Biochemist: The target is a nuclear transport factor 2 family protein from Candidatus Binatus sp.: MQDGHKNDSHQQDVQTITRLHNVWTTANRKGSIAMMREAFVGGDKFFGYNLNGWAYSGIEEWATLWKFLIGSKARVKLGDDEDVKIQIRGDTAWLTCAADFVISMEDGTAIPGSGRFRSTEIYVREDEHGNPNWKMWHSHFSWAAPKDQPRMGIDK

The starting binder is a nanobody, numbered sequentially along its chain: QVQLQESGGGLVQAGGSLRLSCAASGRTFSFLNIGWFRQAPGKEREFVTAISFDGGTTNYADSVKGRFTISRDNAKNTAYLQMNSLKPEDTAVYYCAGLGFLRSIFSDNYAYWGQGTQVTVSS

The predicted pose of the binder on its target:
């Protein structure tokens, strides 16, 4: 059967990458390992630099960190995405954003370590089985300067 | 809010031992990495040792390895610094410092500081 539909593969890729980003942020808010595994590539292919300063190689090390945090009394709440940018180059893409990172106990008691962070997320159109499905292969998280601070060399 | 209080400082002869305590107020101690720093008169504050929030990772300055041991008891909201084989050059004000658990214990930017406790090692 001939398919005469025009397809904007760039726009579809932007939508897919945006969805995967929202899957992992929602997984974080809900404490869902199953949702986390939907967004990040499985097997030994994933690699992440976390806010705590450690590197995590492969999905199972990443999942162990997530299970530890979910099992703790701490609850992480990510604020709304800010400054979202997506760049696509063939079968590779990156997403950058910033957000507030808030930590509390279940009863709302503040836990030290909240702040503003940035992410750089590397997506590849290949899943752990070799199929051409977008997955996050690498994440890099870092702490950001607070909003409204003068930027060195730019703001007065 | 996190408040840290050191105790256990004092005067001790060279070769002796001393145990410092760092007590935290509130229920958030188990979410803090804990570091010990010291400052001798006329010198800059220097890193001594740190322990991760869960006790799984420690870091020691070369000058204290094998002589000092950091530990923690999260049930008592307290970290400890056991100081053995003390030398006159260990004389300093010792500060306990805290850092949120999702920050690296290898950071030089600890966020919460105690008032300090004096340790004096006589020759």
């Amino acid at each position: 059967m001939q398919d005469g539909h025009k397809n904007d593969s760039h726009q579809q890729d932007v939508q897919t990458i945006t969805r995967l980003h929202n899957v992992w942020t929602t997984a974080n808010r809900k404490g869902s390992i199953a949702m986390m595994r939907e967004a990040f590539v499985g097997g030994d292919k994933f690699f992440g630099y976390n806010l705590n300063g450690w590197a995590y190689s492969g999905i199972e090390e990443w999942a162990t960190l997530w299970k530890f945090l979910i099992g703790s009394k701490a609850r992480v709440k990510l604020g709304d995405d800010e400054d979202v940018k997506i760049q696509i180059r063939g079968d590779t893409a990156w997403l950058t954003c910033a957000a507030d990172f808030v930590i509390s106990m279940e009863d709302g008691t503040a836990i030290p370590g909240s702040g503003r962070f940035r992410s750089t997320e590397i997506y590849v159109r290949e899943d752990e089985h070799g199929n051409p499905n977008w997955k996050m292969w690498h994440s890099h998280f870092s702490w950001a300067a607070p909003k409204d601070q003068p930027r060195m060399g730019i703001d007065k | 809010q996190v408040q840290l209080q050191e105790s256990g400082g004092g005067l001790v002869q060279a070769g002796g031992s001393l145990r410092l305590s760092c007590a935290a107020s509130g229920r958030t101690f188990s979410f803090l990495n804990i570091g010990w720093f010291r400052q001798a008169p006329g010198k800059e504050r220097e890193f001594v040792t740190a322990i991760s929030f869960d006790g799984g990772t420690t870091n020691y300055a070369d000058s204290v390895k094998g002589r000092f041991t950091i530990s923690r008891d999260n049930a008592k909201n307290t970290a400890y610094l056991q100081m053995n084989s003390l030398k006159p050059e260990d004389t300093a004000v010792y500060y306990c410092a805290g850092l949120g658990f999702l920050r690296s214990i290898f950071s030089d930017n600890y966020a919460y500081w105690g008032q300090g406790t004096q340790v004096t090692v006589s020759s």

Where does it sit?

Structural biologist: On a largely hydrophobic site comprising the target's helix around Phe68, strand residues including Trp54, Ile103 and Trp143, and the loop through Pro112. All structures and outcomes here are computed, so every verdict on binding is a prediction, not a measurement.

Biochemist: Taking the start as the running best, how does F31D/G100K/S104R affect binding?

Structural biologist: Very negatively, the prediction says. The binder's Phe31, in CDR1, originally rests against target Ala74 and Ile111, while its Gly100 and Ser104, in CDR3, only graze the surface. The mutant has no reliable docking position. Burying new charges may be costly, but no replacement can be singled out.

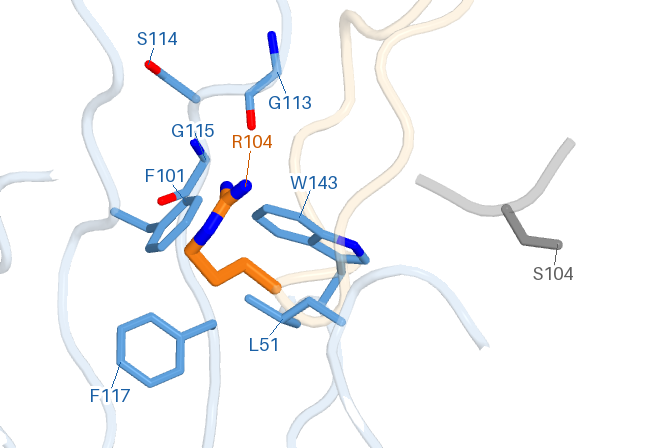
S104R, overlaid on the earlier pose near target Leu51 and Trp143, with the old side chain gray, the new orange and target residues blue. These views use one predicted model apiece and draw its polar contacts as dashes; some don't hold up in repeat predictions, and the text doesn't count them.

Biochemist: How does F53M/R103M fare against the running best?

Structural biologist: It is predicted to fare far worse. The binder's Phe53, in CDR2, meets target Phe68, and its Arg103 lies against target Trp143. Methionine supplies neither a ring nor a charge for these aromatic partners, which may explain why the placement becomes uncertain.

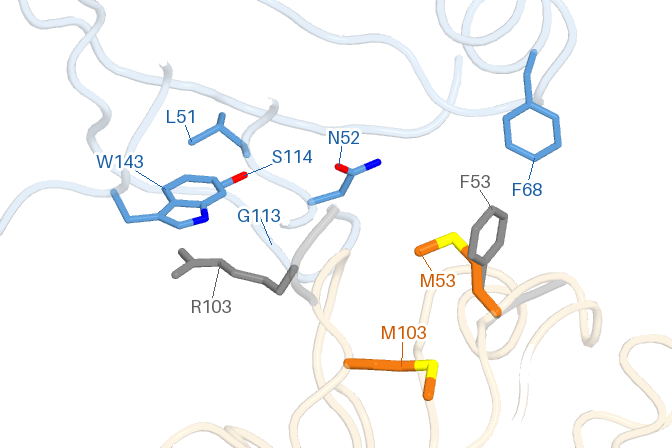
F53M/R103M, overlaid on the earlier pose near target Phe68 and Trp143.

Biochemist: Does F31Y/F53W raise binding?

Structural biologist: It doesn't; predicted binding falls. The binder's Tyr31 keeps target Ala74 and Ile111, adds Met105 and hydrogen-bonds to the Ser72 backbone. Its Trp53 keeps target Phe68 and also reaches Ser72. These added contacts don't explain the decline.

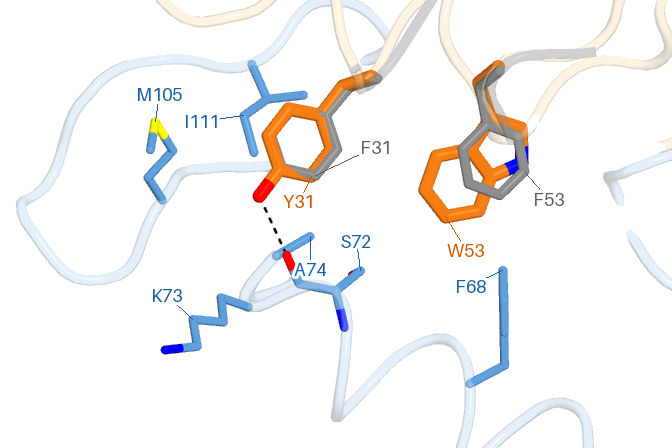
F31Y/F53W beside target Phe68, Ser72, Ala74 and Ile111.

Biochemist: Weaker or stronger with R27K/L102K/Y112L?

Structural biologist: Much weaker, as modelled, with no dependable pose. In the running best, binder Arg27 forms a salt bridge with target Asp107, and binder Tyr112 covers target Pro112. The binder's Leu102 nestles against target Phe101 and Ile103, a setting that probably suits lysine poorly.

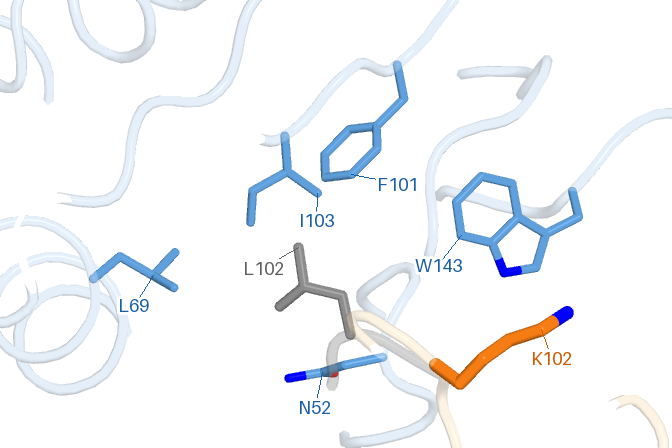
L102K among target Asn52, Phe101, Ile103 and Trp143.

Biochemist: What is the impact of F31K/L102F/Y112N?

Structural biologist: Strongly negative, by prediction, and the docking is unresolved. The binder loses its rings against target Ile111 and Pro112. Phenylalanine might also crowd binder position 102, whose backbone hydrogen-bonds to that of target Asn52.

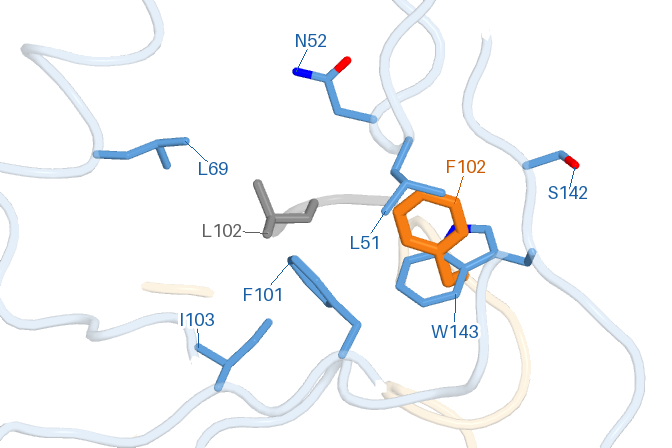
L102F, overlaid on the earlier pose near target Asn52, Phe101 and Ile103.

Biochemist: How does F53Y/T57S/R103F compare with the running best?

Structural biologist: It is expected to do far worse, and no convincing arrangement emerges. The replacements alter the binder's contacts with target Phe68, Trp54 and Trp143, respectively. Offering that last tryptophan a ring in place of arginine is not enough in this combination.

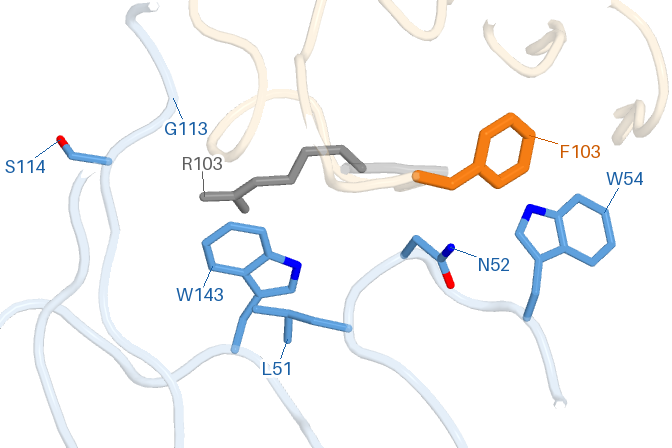
R103F near target Leu51, Asn52 and Trp143.

Biochemist: Does S30K/Y112W strengthen binding?

Structural biologist: It does in the prediction, and becomes the running best. The binder's Ser30 has no consistent partner, whereas Lys30 brushes target Phe68 and Ser72. Its Trp112 covers target Pro112 as tyrosine did. Elsewhere, binder Phe31 gains target Phe68 and Met105, and binder Phe101 gains Leu65, although Arg27 leaves target Met105. The hydrophobic core may be seated better.

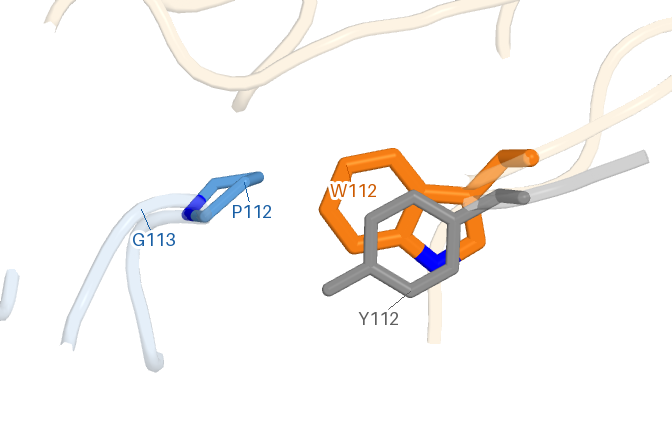
Y112W beside target Pro112 and Gly113.

Biochemist: Is the binder weaker or stronger with T57S/S104A?

Structural biologist: Far weaker, computationally. Binder Ser57 still meets target Trp54, and Ala104, like the serine, only skims target Asn52. However, the binder's Phe31 and Phe101 both lose target Phe68, and the latter loses Leu65 too. Removing a methyl and a hydroxyl may shift the loops, though the local contacts don't show how.

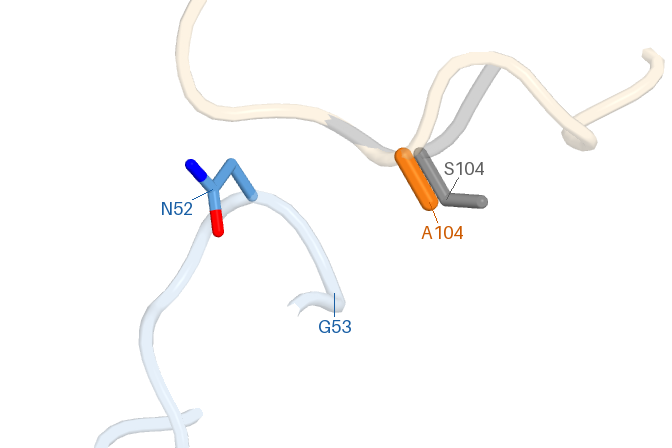
S104A beside target Asn52 and Gly53.

Biochemist: How would you describe the effect of T28N/L32T/T57A?

Structural biologist: Negative, according to the prediction. The binder's Asn28 keeps target Pro112, adds Ile111 and hydrogen-bonds to the Ala110 backbone. Its Ala57 retains target Trp54, but Thr32 hardly reaches Pro112, which leucine contacts well. Binder Phe31 and Phe101 again withdraw from the target's Phe68, possibly outweighing the new bond.

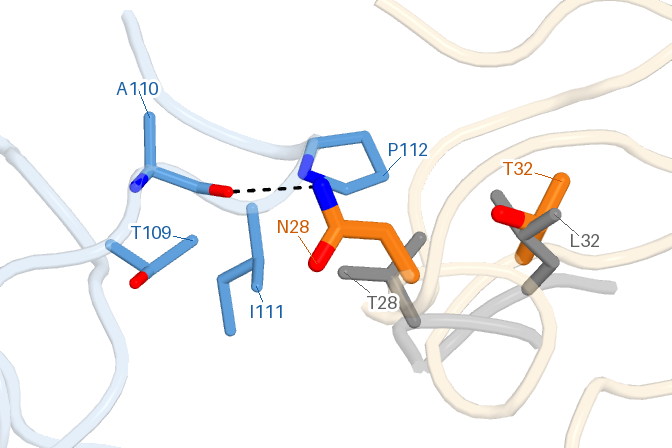
T28N/L32T along target Ala110, Ile111 and Pro112.

Biochemist: How does T28H/S104F fare?

Structural biologist: Far worse in the modelling, which cannot place it reliably. The binder's Thr28 sits against target Pro112 and its Ser104 just reaches target Asn52. Rings may be hard to accommodate in place of these small polar side chains.

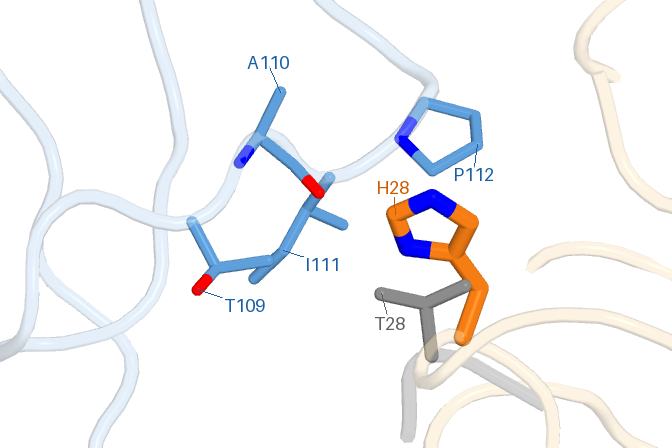
T28H near target Ala110, Ile111 and Pro112.

Biochemist: Does R27M/W112Y raise binding?

Structural biologist: It doesn't; predicted binding is about flat, so the running best stays. Binder Met27 gives up arginine's salt bridge to target Asp107 and hydrogen bond to Thr109, while the restored Tyr112 still covers target Pro112. Those polar links seem dispensable, unless the two replacements offset each other.

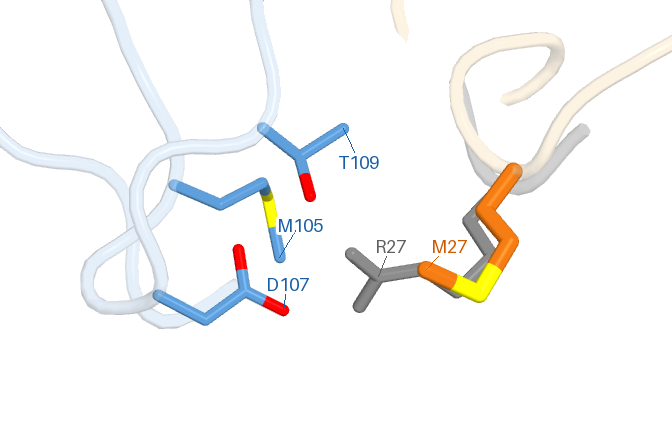
R27M near target Met105, Asp107 and Thr109.

Biochemist: Weaker or stronger with K30R/S104L?

Structural biologist: Weaker, as computed. Binder Arg30 turns a light touch into a hydrogen bond with the target's Ser72 backbone, and Leu104 presses against target Asn52, Gly53 and Trp54. Yet binder Phe31, Thr57 and Phe101 lose target Phe68, Trp54 and Leu65, respectively. The new contacts may come at the expense of better ones.

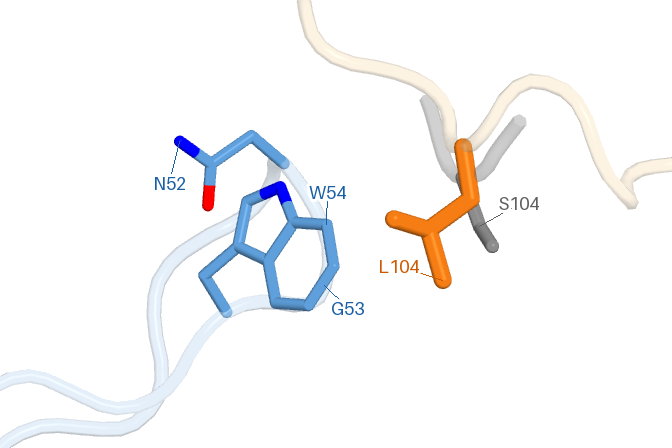
S104L beside target Asn52, Gly53 and Trp54.

Biochemist: What effect does F31W/L32I have?

Structural biologist: A negative one, in the prediction. Binder Ile32 preserves the contact with target Pro112, but Trp31 trades target Phe68 and Met105 for Ala74. The binder's Phe101 also exchanges target Leu65 and Phe68 for Ile111. The larger indole may fit less well between helix and loop.

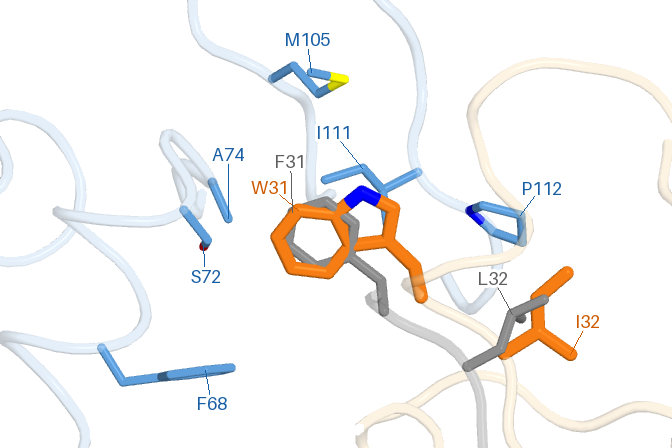
F31W/L32I among target Phe68, Ala74, Met105 and Pro112.

Biochemist: How does G100L/D108R compare with the running best?

Structural biologist: It is predicted to fare better, and takes over. Where binder Gly100 only grazes the target, Leu100 fits against target Gly113 and Trp143, plausibly filling empty space. Binder Thr28 and Phe31 gain target Ile111 and Ala74, respectively, though Leu32 loses target Pro112. Neither aspartate nor arginine at binder position 108 has a lasting partner, but an indirect contribution remains possible.

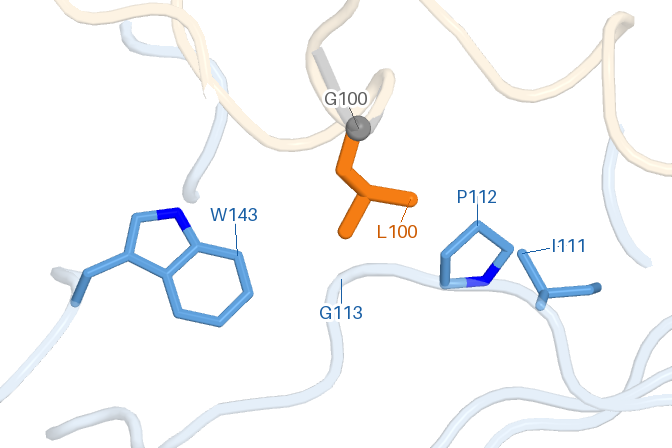
G100L beside target Pro112, Gly113 and Trp143.

Biochemist: Does R27E/K30N/F53W improve binding?

Structural biologist: It doesn't; predicted binding drops sharply, leaving no trustworthy pose. Binder Glu27 could repel target Asp107, arginine's partner, which would differ from simply removing the charge. The mutant also replaces binder Lys30, now against target Ser72, and Phe53, against Leu65 and Phe68, so the cause is unclear.

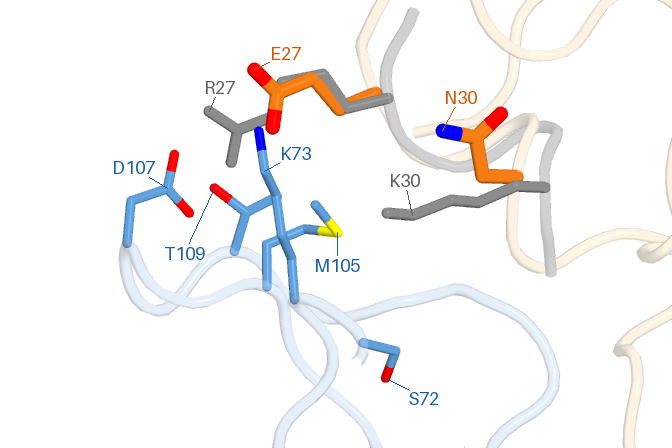
R27E/K30N near target Ser72, Asp107 and Thr109.

Biochemist: Weaker or stronger with L99K/S104N/W112M?

Structural biologist: Stronger, by prediction, so it becomes the running best. Binder position 99 has no regular target contact before or after, and Asn104, like serine, stays lightly against target Asn52. Binder Met112 keeps target Pro112 but releases Gly113. Target Ile103 gains the binder's Leu100 and loses its Phe101. These modest shifts don't clearly explain the gain.

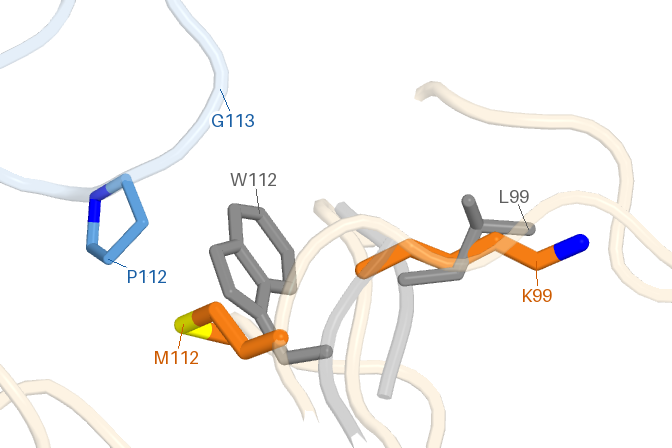
W112M/L99K near target Pro112 and Gly113.

Biochemist: And the impact of F31H/R103K?

Structural biologist: Strongly negative, the models suggest. Binder His31 hydrogen-bonds to target Ser72 but loses phenylalanine's contacts with Phe68 and Ala74. Binder Lys103 still meets target Trp143, while the binder's Phe53 and Phe101 both lose target Leu65. Polar bonds may compensate poorly for hydrophobic packing, and lysine may not match arginine's flat guanidinium against a ring.

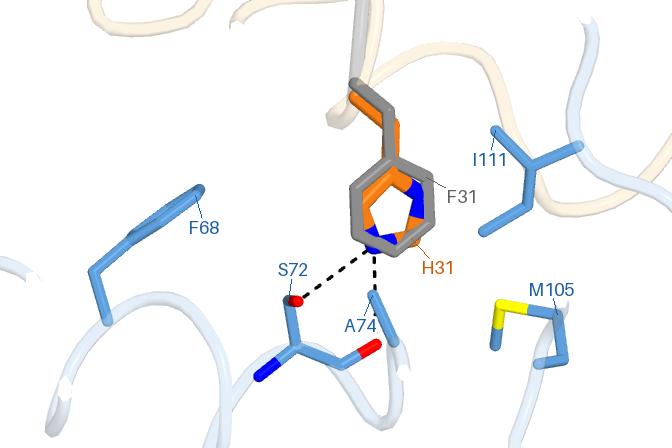
F31H among target Phe68, Ser72, Ala74, Met105 and Ile111.

Biochemist: Which design is best overall?

Structural biologist: The one carrying S30K/L99K/G100L/S104N/D108R/Y112M, which has a confidently modelled interface and is predicted to bind far better than the start: QVQLQESGGGLVQAGGSLRLSCAASGRTFKFLNIGWFRQAPGKEREFVTAISFDGGTTNYADSVKGRFTISRDNAKNTAYLQMNSLKPEDTAVYYCAGKLFLRNIFSRNYAMWGQGTQVTVSS

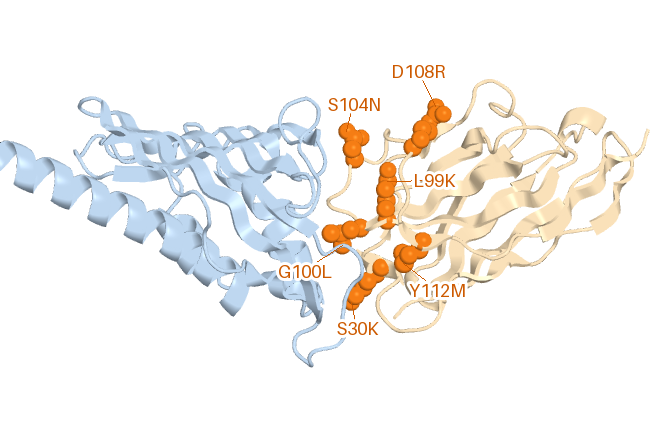
The final complex, with the target pale blue, the binder pale orange and side chains that differ from the start as orange spheres.

Biochemist: So what does this target want from a binder?

Structural biologist: The predictions favor a well-fitted hydrophobic core, though every mutant combines replacements, so individual preferences are inferences. The binder's Phe31, Phe53 and Phe101 gather around the target's Phe68 helix, with Phe31 also reaching Met105 and Ile111. Every mutant replacing binder Phe31 or Phe53 does worse, even with another aromatic.

In CDR3, the predictions favor Leu100 and Arg103 against target Trp143, and Leu102 against target Leu51 and Phe101, with its backbone bonded to target Asn52. Binder Phe106 covers target Trp54 throughout the start and final designs. A small polar side chain, serine or asparagine, seems to suit binder position 104. Tyrosine, tryptophan or methionine at binder position 112 can cover target Pro112. At the edge, binder Lys30 is retained beside target Ser72, while Arg27's salt bridge appears optional.

The predictions argue against new charges in the hydrophobic core, bulky side chains at binder position 104, and hydrogen bonds gained at the cost of packing against the target's Leu65 and Phe68.